The binder covers a mixed surface on a transcriptional regulator from Nocardia. One part is the target's N-terminal helix, where hydrophobic side chains lie between arginines. The rest is a glycine-containing loop with exposed backbone and a neighbouring patch that carries another arginine.

Target sequence: MRGALHLRGAILAARAADGDAAEAHLGEARGIASAIGPTRFRHYGTGFRPSNVDIHSVAVPVELSDGTTAISRAAKIHLPVSVAPSRAGHHFIDLSRAWLLHGDRQRALLTLQQARVVAPELTRGHPQVHETVRVLAHARRGTDDLARFATWAGVRI

Starting design, a 67-residue minibinder: MDEAFRYVDGARDIEEMAERLQDAFELFQRAYERGNERAEDDFEDLLDRLVDRYPPSVILALIKRFP

This is the structural model for those sequences.
Amino acid sequence: MRGALHLRGAILAARAADGDAAEAHLGEARGIASAIGPTRFRHYGTGFRPSNVDIHSVAVPVELSDGTTAISRAAKIHLPVSVAPSRAGHHFIDLSRAWLLHGDRQRALLTLQQARVVAPELTRGHPQVHETVRVLAHARRGTDDLARFATWAGVRI
Amino acid sequence: MDEAFRYVDGARDIEEMAERLQDAFELFQRAYERGNERAEDDFEDLLDRLVDRYPPSVILALIKRFP
């Protein structure tokens, strides 16, 4: 449990623009996950897996508006197939925000489509998904793919 | 609103909240061990709801209760 709480502490610190505190929380969670070991069977059942530390390690730089760090970290992550669909969905939603921060609008939309595939109900109603769609629509003329995604999510653009 | 969130949210102080959060954790862990695959996600959702419900100082105080 302490590790899962540290992951939430990292997000709260990042929202307060305290990058050092956010990384300290991530470090604590990583240390706890390493001490538990690699076996899924031992301590799973709380969402506190190495993959959840990895997912939050991407979410933290997104909350700090650092798309470059988020993308770099995401490139080193390999989510196992056993990751819950909603956790994978959150990861792809965060990564789409990272691509938007980076300025790659095409990859931002493609990553939202990945979130839709793995976790359609989560993605459809997610406030951050709606915001990402609105930002994409505001920048340059959207594609047919953007318009169809916006319609599916119930977002007026 | 699920029963676990209401149970934890009903605590009168931080010490009781930490005890109730521990109780909820053990309940979801046992459910997971019995093959309830949603239990892991349900506990993650409980924590996310607490983050949304309470000021950051409460969440940080909870972390200190679980050394």

All structures and binding outcomes described here are computed, and none is measured. Each variant is made from the running best and compared with it, and mutations always refer to the binder.

At the start, binder helix 2 meets target M1 and the loop from Y44 to R49. Helix 3 presents acidic side chains to target R8, R49 and R87, while helix 4 and the tail lie against target M1, L5, H6 and L12.

The first variant, Y32D, replaces a helix 2 tyrosine that rests on target Y44 and G45 and hydrogen bonds to R49. On the model's reading, it is a non-event for binding, and the starting design stays. The aspartate only grazes target G45, which suggests that the tyrosine's contacts are dispensable in this background.

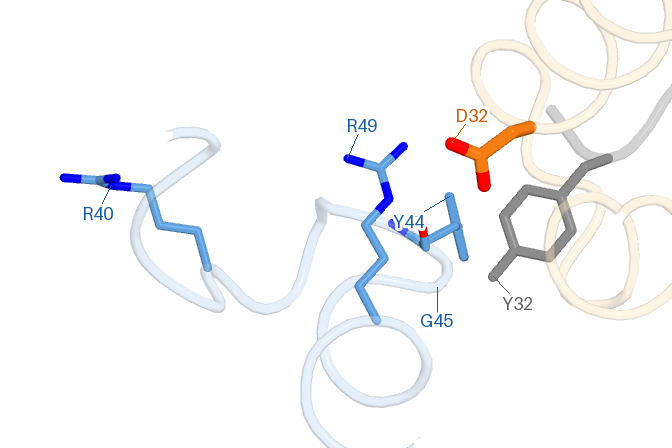
Y32D beside target Y44, G45 and R49, with the old side chain gray, the new one orange and target residues blue. The close-ups each come from a single predicted structure, whose polar contacts are dashed; the text counts only contacts that most of the models share.

L62W+I63M alters helix 4, where L62 brushes target L5 and I63 sits against L5 and H6. The variant behaves as a compromised binder in the prediction. It has no reliable placement on the target. Tryptophan may be too bulky here, or flexible methionine may fit less snugly than isoleucine.

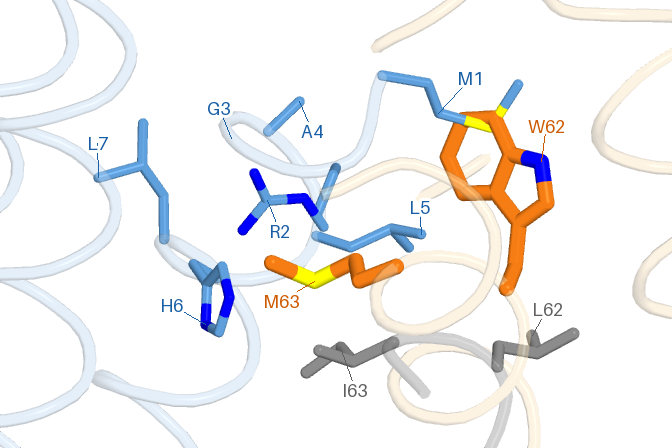
L62W+I63M near target M1, L5 and H6.

E40A+V51T changes helix 3, where E40 forms a salt bridge with target R49 and V51 contacts R8 and L12. Under this pair, predicted affinity moves downward. The complex cannot be modelled with confidence. Alanine cannot pair with arginine, and threonine brings a hydroxyl to a hydrophobic contact, so either could be responsible.

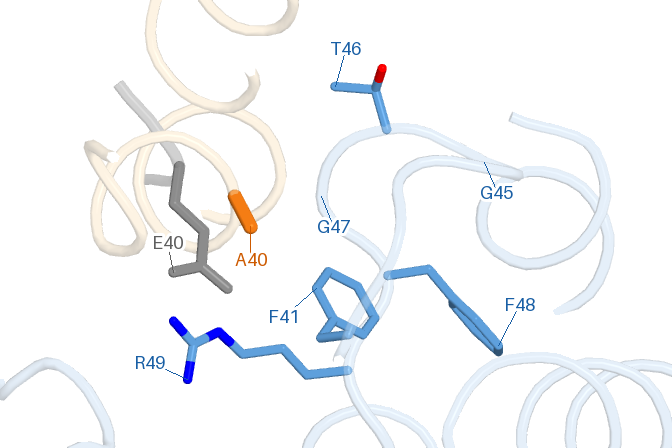
E40A beside target G47 and R49.

E33R+V51I combines a helix 2 position that has no steady target contact with the valine against target R8 and L12. The model reads it as a gain for binding, and it becomes the running best. I51 keeps the valine's partners and also reaches target I11, R33 just grazes target H43, and binder D52 picks up a salt bridge with target R15. Fuller hydrophobic packing by isoleucine is a plausible cause, though the mutations are not tested apart.

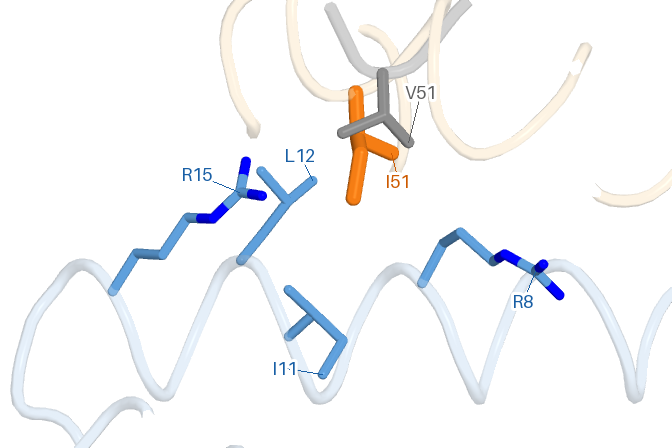
V51I among target R8, I11, L12 and R15.

Q29S+Y32W modifies the side of helix 2 that faces the target loop. Q29 hydrogen bonds to the backbone of target H43, while Y32 contacts G45, T46 and R49. This variant is predicted to be a severely compromised binder. No dependable pose emerges. Serine may be too short to reach the backbone, and since Y32D is tolerated, any harm from tryptophan more likely reflects crowding than lost tyrosine contacts.

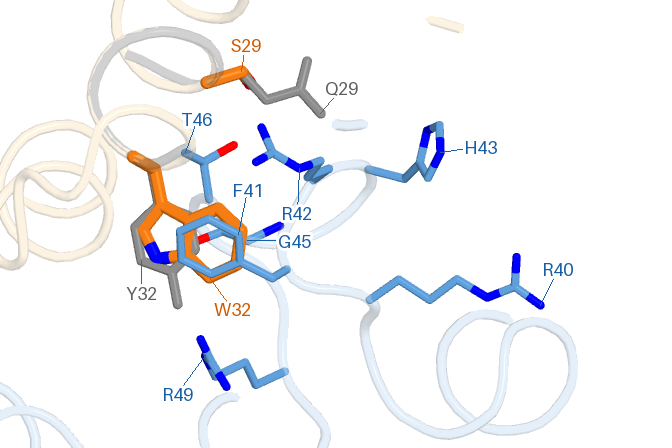
Q29S+Y32W near target H43, G45, T46 and R49.

D41Y+P67Q replaces a helix 3 aspartate bonded to target S86 and R87, and the terminal proline, which has a backbone hydrogen bond to target R2. Under these mutations, computed affinity falls. The binder's position becomes uncertain. Exchanging a small acid for a large neutral ring beside R87 is the more obvious cost, but P67Q may contribute.

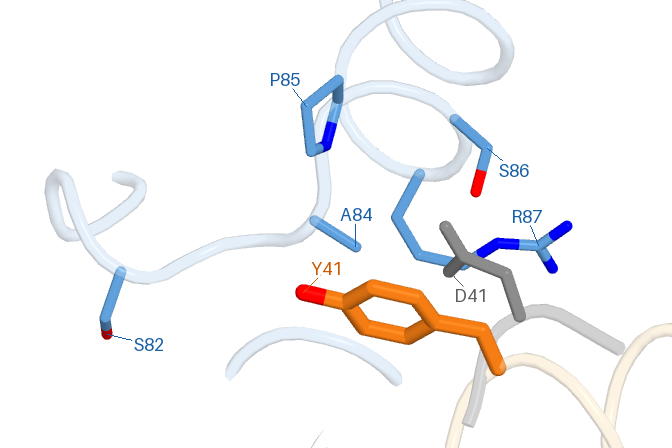
D41Y beside target A84, S86 and R87.

L47H+L60R exchanges leucines in helices 3 and 4. L47 nestles against target A4 and R8, whereas L60 only skims H25. The prediction is a large loss for binding, with no trustworthy pose. Histidine puts a polar ring into a hydrophobic contact, and arginine adds positive charge near an already basic surface.

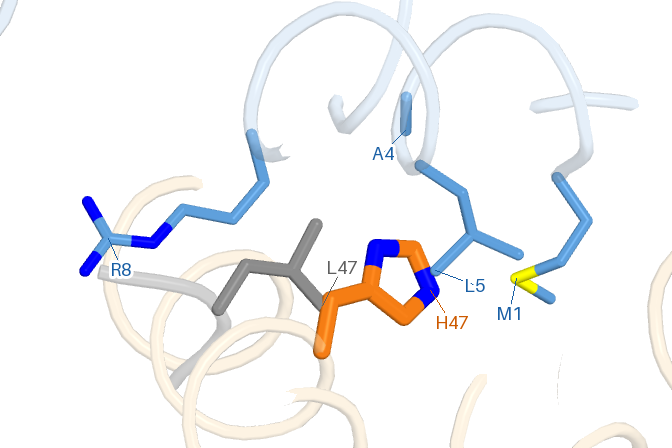
L47H among target M1, A4, L5 and R8.

G35E+F66H changes a loop glycine with no stable target contact and the tail phenylalanine that covers target M1 and L5. The variant behaves as a much poorer binder in the model. It does not settle convincingly on the target. Histidine is a less hydrophobic cover for M1, and losing glycine could strain the binder's own turn.

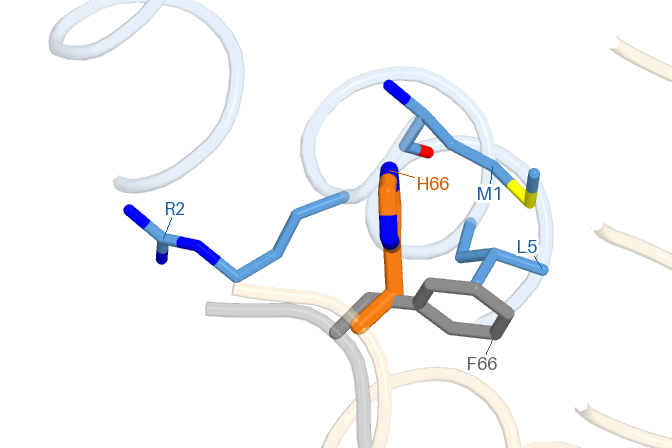
F66H beside target M1, R2 and L5.

E40D+E44Q alters two helix 3 glutamates. E40 lies along target G45 and T46 and pairs with R49, while E44 forms salt bridges with target R8 and R87. Under this pair, predicted affinity moves upward, and both mutations are carried forward.

D40 retains the R49 salt bridge and adds hydrogen bonds to the backbone of target T46 and G47. Q44 gives up its salt bridges but hydrogen bonds to target R8 and N52 and lies against F48. The shorter acid appears to fit the loop closely, and an amide can donate hydrogen bonds as well as accept them. Either change or both may account for the gain.

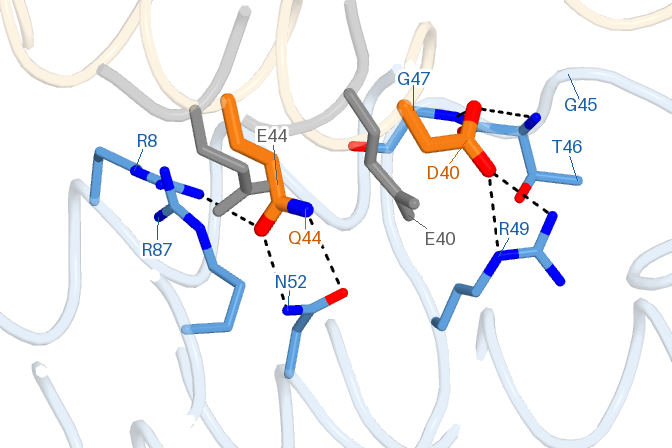
E40D+E44Q among target R8, T46, G47, R49, N52 and R87.

R33Y+Q44D replaces the arginine that now rests on target Y44 and the glutamine bonded to target R8 and N52. By the model's account, this is a loss for binding. Y33 makes new hydrogen bonds to the target backbone from R42 to Y44. D44 forms a salt bridge with target R8 but loses N52 and F48, and binder Q29 and Y32 lose hydrogen bonds to the loop. The new contacts apparently do not make up for the old.

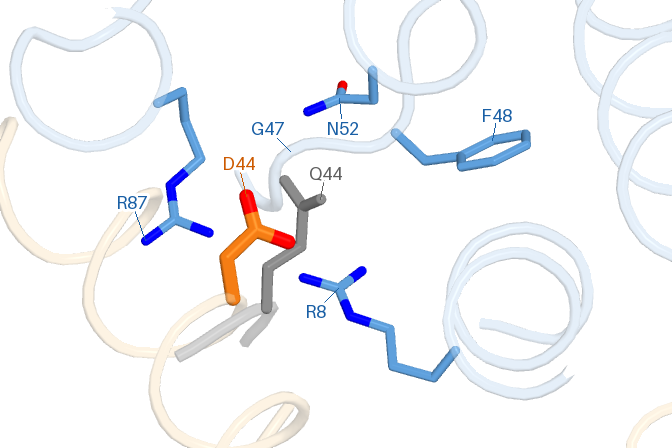
Q44D among target R8, F48, N52 and R87.

D52E+F66L lengthens a helix 3 acid that by now has no steady partner, and trims the tail residue that contacts target M1, L5 and the R2 backbone. The variant is modelled as an improved binder and becomes the running best. E52 forms a salt bridge with target R15, while L66 keeps only M1. The longer reach of glutamate may explain the gain, and an aromatic ring is evidently not required at position 66.

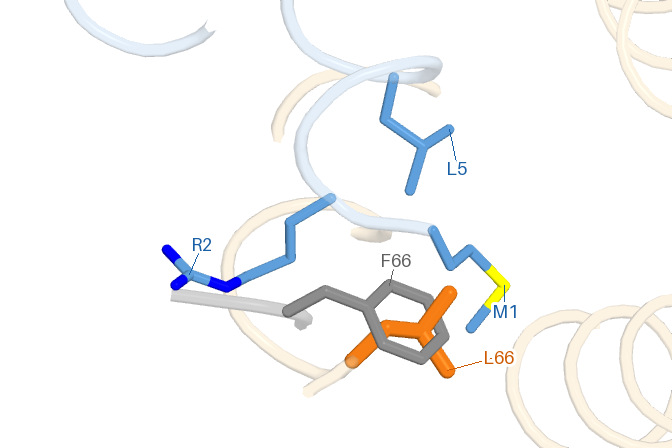
F66L beside target M1, R2 and L5.

Q29L+Q44E removes two amides. Q29 now hydrogen bonds to the backbone of target G45, and Q44 to target R8 and N52. Under this combination, predicted affinity drops sharply, and no credible complex is obtained. Leucine's side chain cannot hydrogen bond to the loop, and glutamate lacks glutamine's donor group. Earlier designs dock with E44, which points toward Q29L without isolating it.

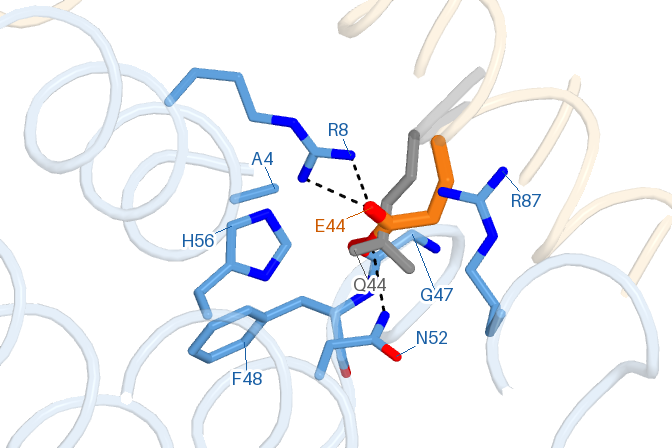
Q44E among target R8, G47, F48, N52 and R87.

E52S+P56D changes the glutamate paired with target R15 and the helix 4 proline that rests on target L12. The computed result is a loss for binding. S52 has no lasting contact, while D56 takes over the R15 salt bridge and still touches L12. Moving the charge is not an even exchange, perhaps because it puts a carboxylate against a leucine.

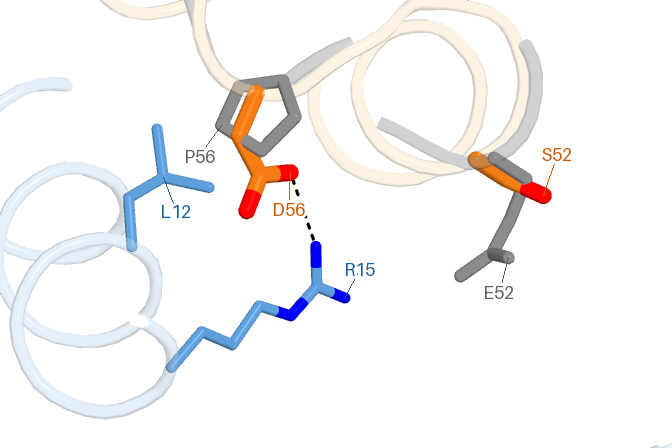
E52S+P56D beside target L12 and R15.

D45S+I51P affects helix 3, where D45 pairs with target R87 and I51 contacts R8 and L12. The variant is expected to behave as a weaker binder. S45 offers R87 only a neutral hydrogen bond, and P51 keeps both partners. The lost charge pair could be the cause, as could distortion of the helix by proline.

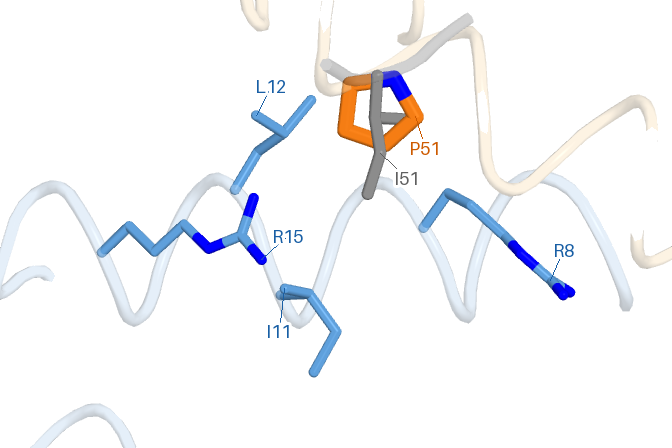
I51P among target R8, I11, L12 and R15.

Q29R changes only the glutamine that lies on target G45 and hydrogen bonds to its backbone. Under this mutation, modelled affinity moves far downward. The arginine makes just glancing contact with target Y44 and G45, and binder Y32 loses contacts with target F41 and H43. Together with the serine and leucine variants, this suggests that glutamine's length and amide group help seat helix 2 on the loop.

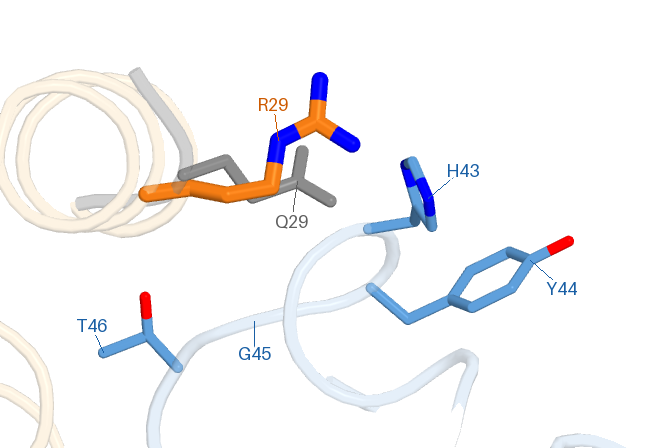
Q29R beside target H43, Y44, G45 and T46.

L21M+I51N replaces the helix 2 leucine on target M1 and the isoleucine on target R8 and L12. The model reads this as a large loss for binding. M21 has no steady contact, N51 keeps only R8, and the binder shifts, breaking the bond from its Q29 to target G45. Weakening hydrophobic contacts at both ends of this stretch of the target probably lets it slide.

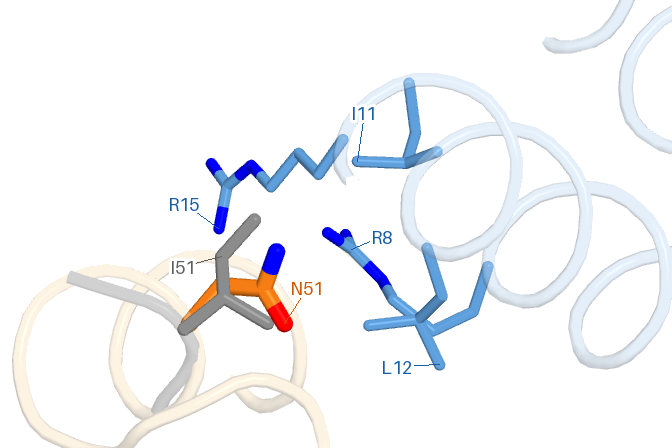
I51N near target R8, I11, L12 and R15.

P56A replaces the proline against target L12 near the start of helix 4. The variant behaves as an improved binder in the prediction and becomes the running best. Alanine keeps the L12 contact. Farther away, binder D41 gains a hydrogen bond to target S86, while Q44 loses its side-chain hydrogen bond to target R8. The contacts do not clearly explain the gain.

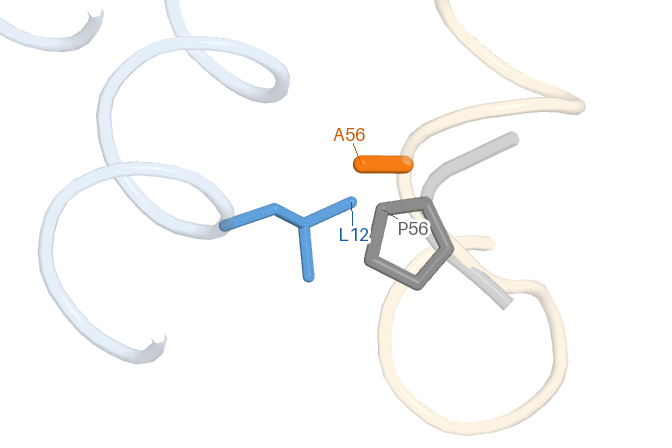
P56A beside target L12.

Y32T+I51R replaces the tyrosine that touches target R42, Y44, G45 and R49, and the isoleucine against target R8, I11 and L12. Under these mutations, predicted affinity falls steeply. The model finds no reliable arrangement. An arginine at position 51 would bring charge into a hydrophobic patch flanked by target R8 and R15, although Y32 may also matter more now than at the start.

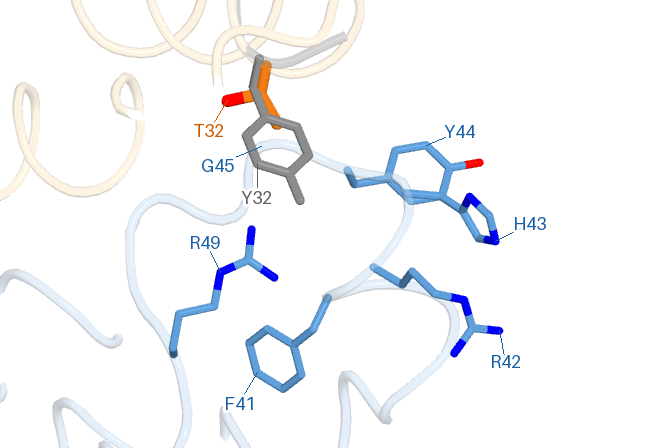
Y32T near target R42, Y44, G45 and R49.

D40S+L47Y changes the aspartate that holds the target's T46 and G47 backbone and R49, and the leucine against target A4, L5 and R8. The computed outcome is a large loss for binding, with the binder's placement left in doubt. Serine cannot form the salt bridge, and tyrosine may be too large for the leucine's space.

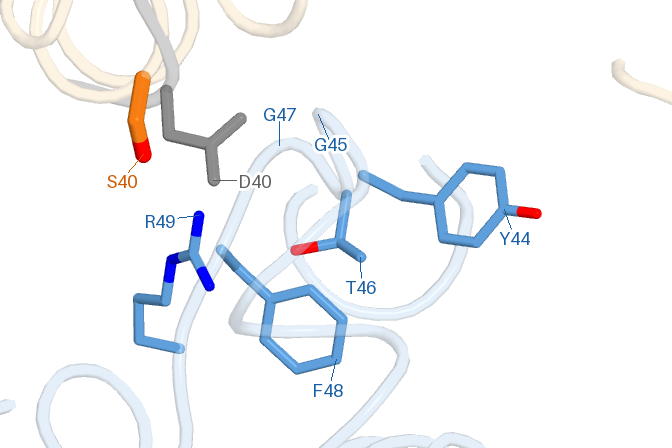
D40S beside target G45, T46, G47 and R49.

The best design overall is the P56A variant, which carries E33R+E40D+E44Q+V51I+D52E+P56A+F66L. It is predicted to bind far better than the starting design, and its interface is modelled with confidence.

Final design: MDEAFRYVDGARDIEEMAERLQDAFELFQRAYRRGNERADDDFQDLLDRLIERYPASVILALIKRLP

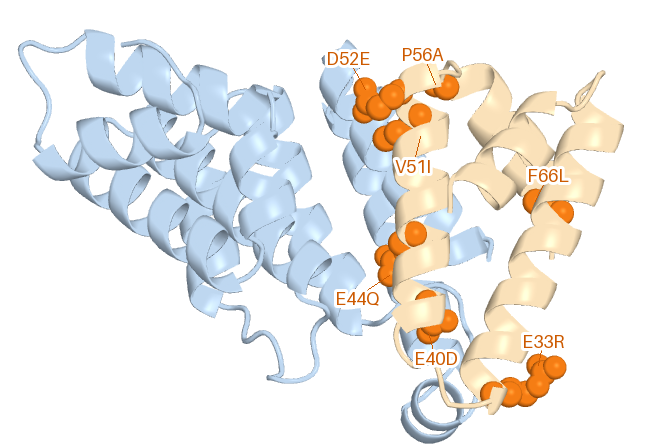
The whole final complex, with the target pale blue, the binder pale orange and side chains that differ from the start as orange spheres.

Against this target, the predictions favor hydrophobic side chains of moderate size along the N-terminal helix: binder L21 and L66 on target M1, L47 on A4 and L5, I51 on I11 and L12, and I63 on L5 and H6. A small alanine suits position 56. They favor acids facing the target's arginines, with binder D40 at target R49 and the loop backbone, D41 and D45 at R87, D48 at R8 and R87, and E52 at R15. Neutral amides are preferred at position 29, against the backbone of target G45, and at position 44, beside target N52, even though an acid there can form a salt bridge. Binder Y32 adds loop contacts but is replaceable in the starting design.

The predictions disfavor replacing Q29, removing the acids, adding bulky rings at positions 41, 47 or 62, and putting polar residues at 47, 51 or 66 or proline at 51. Only Y32D, Q29R and P56A are tested alone, so the other preferences are inferred from paired mutations and modelled contacts.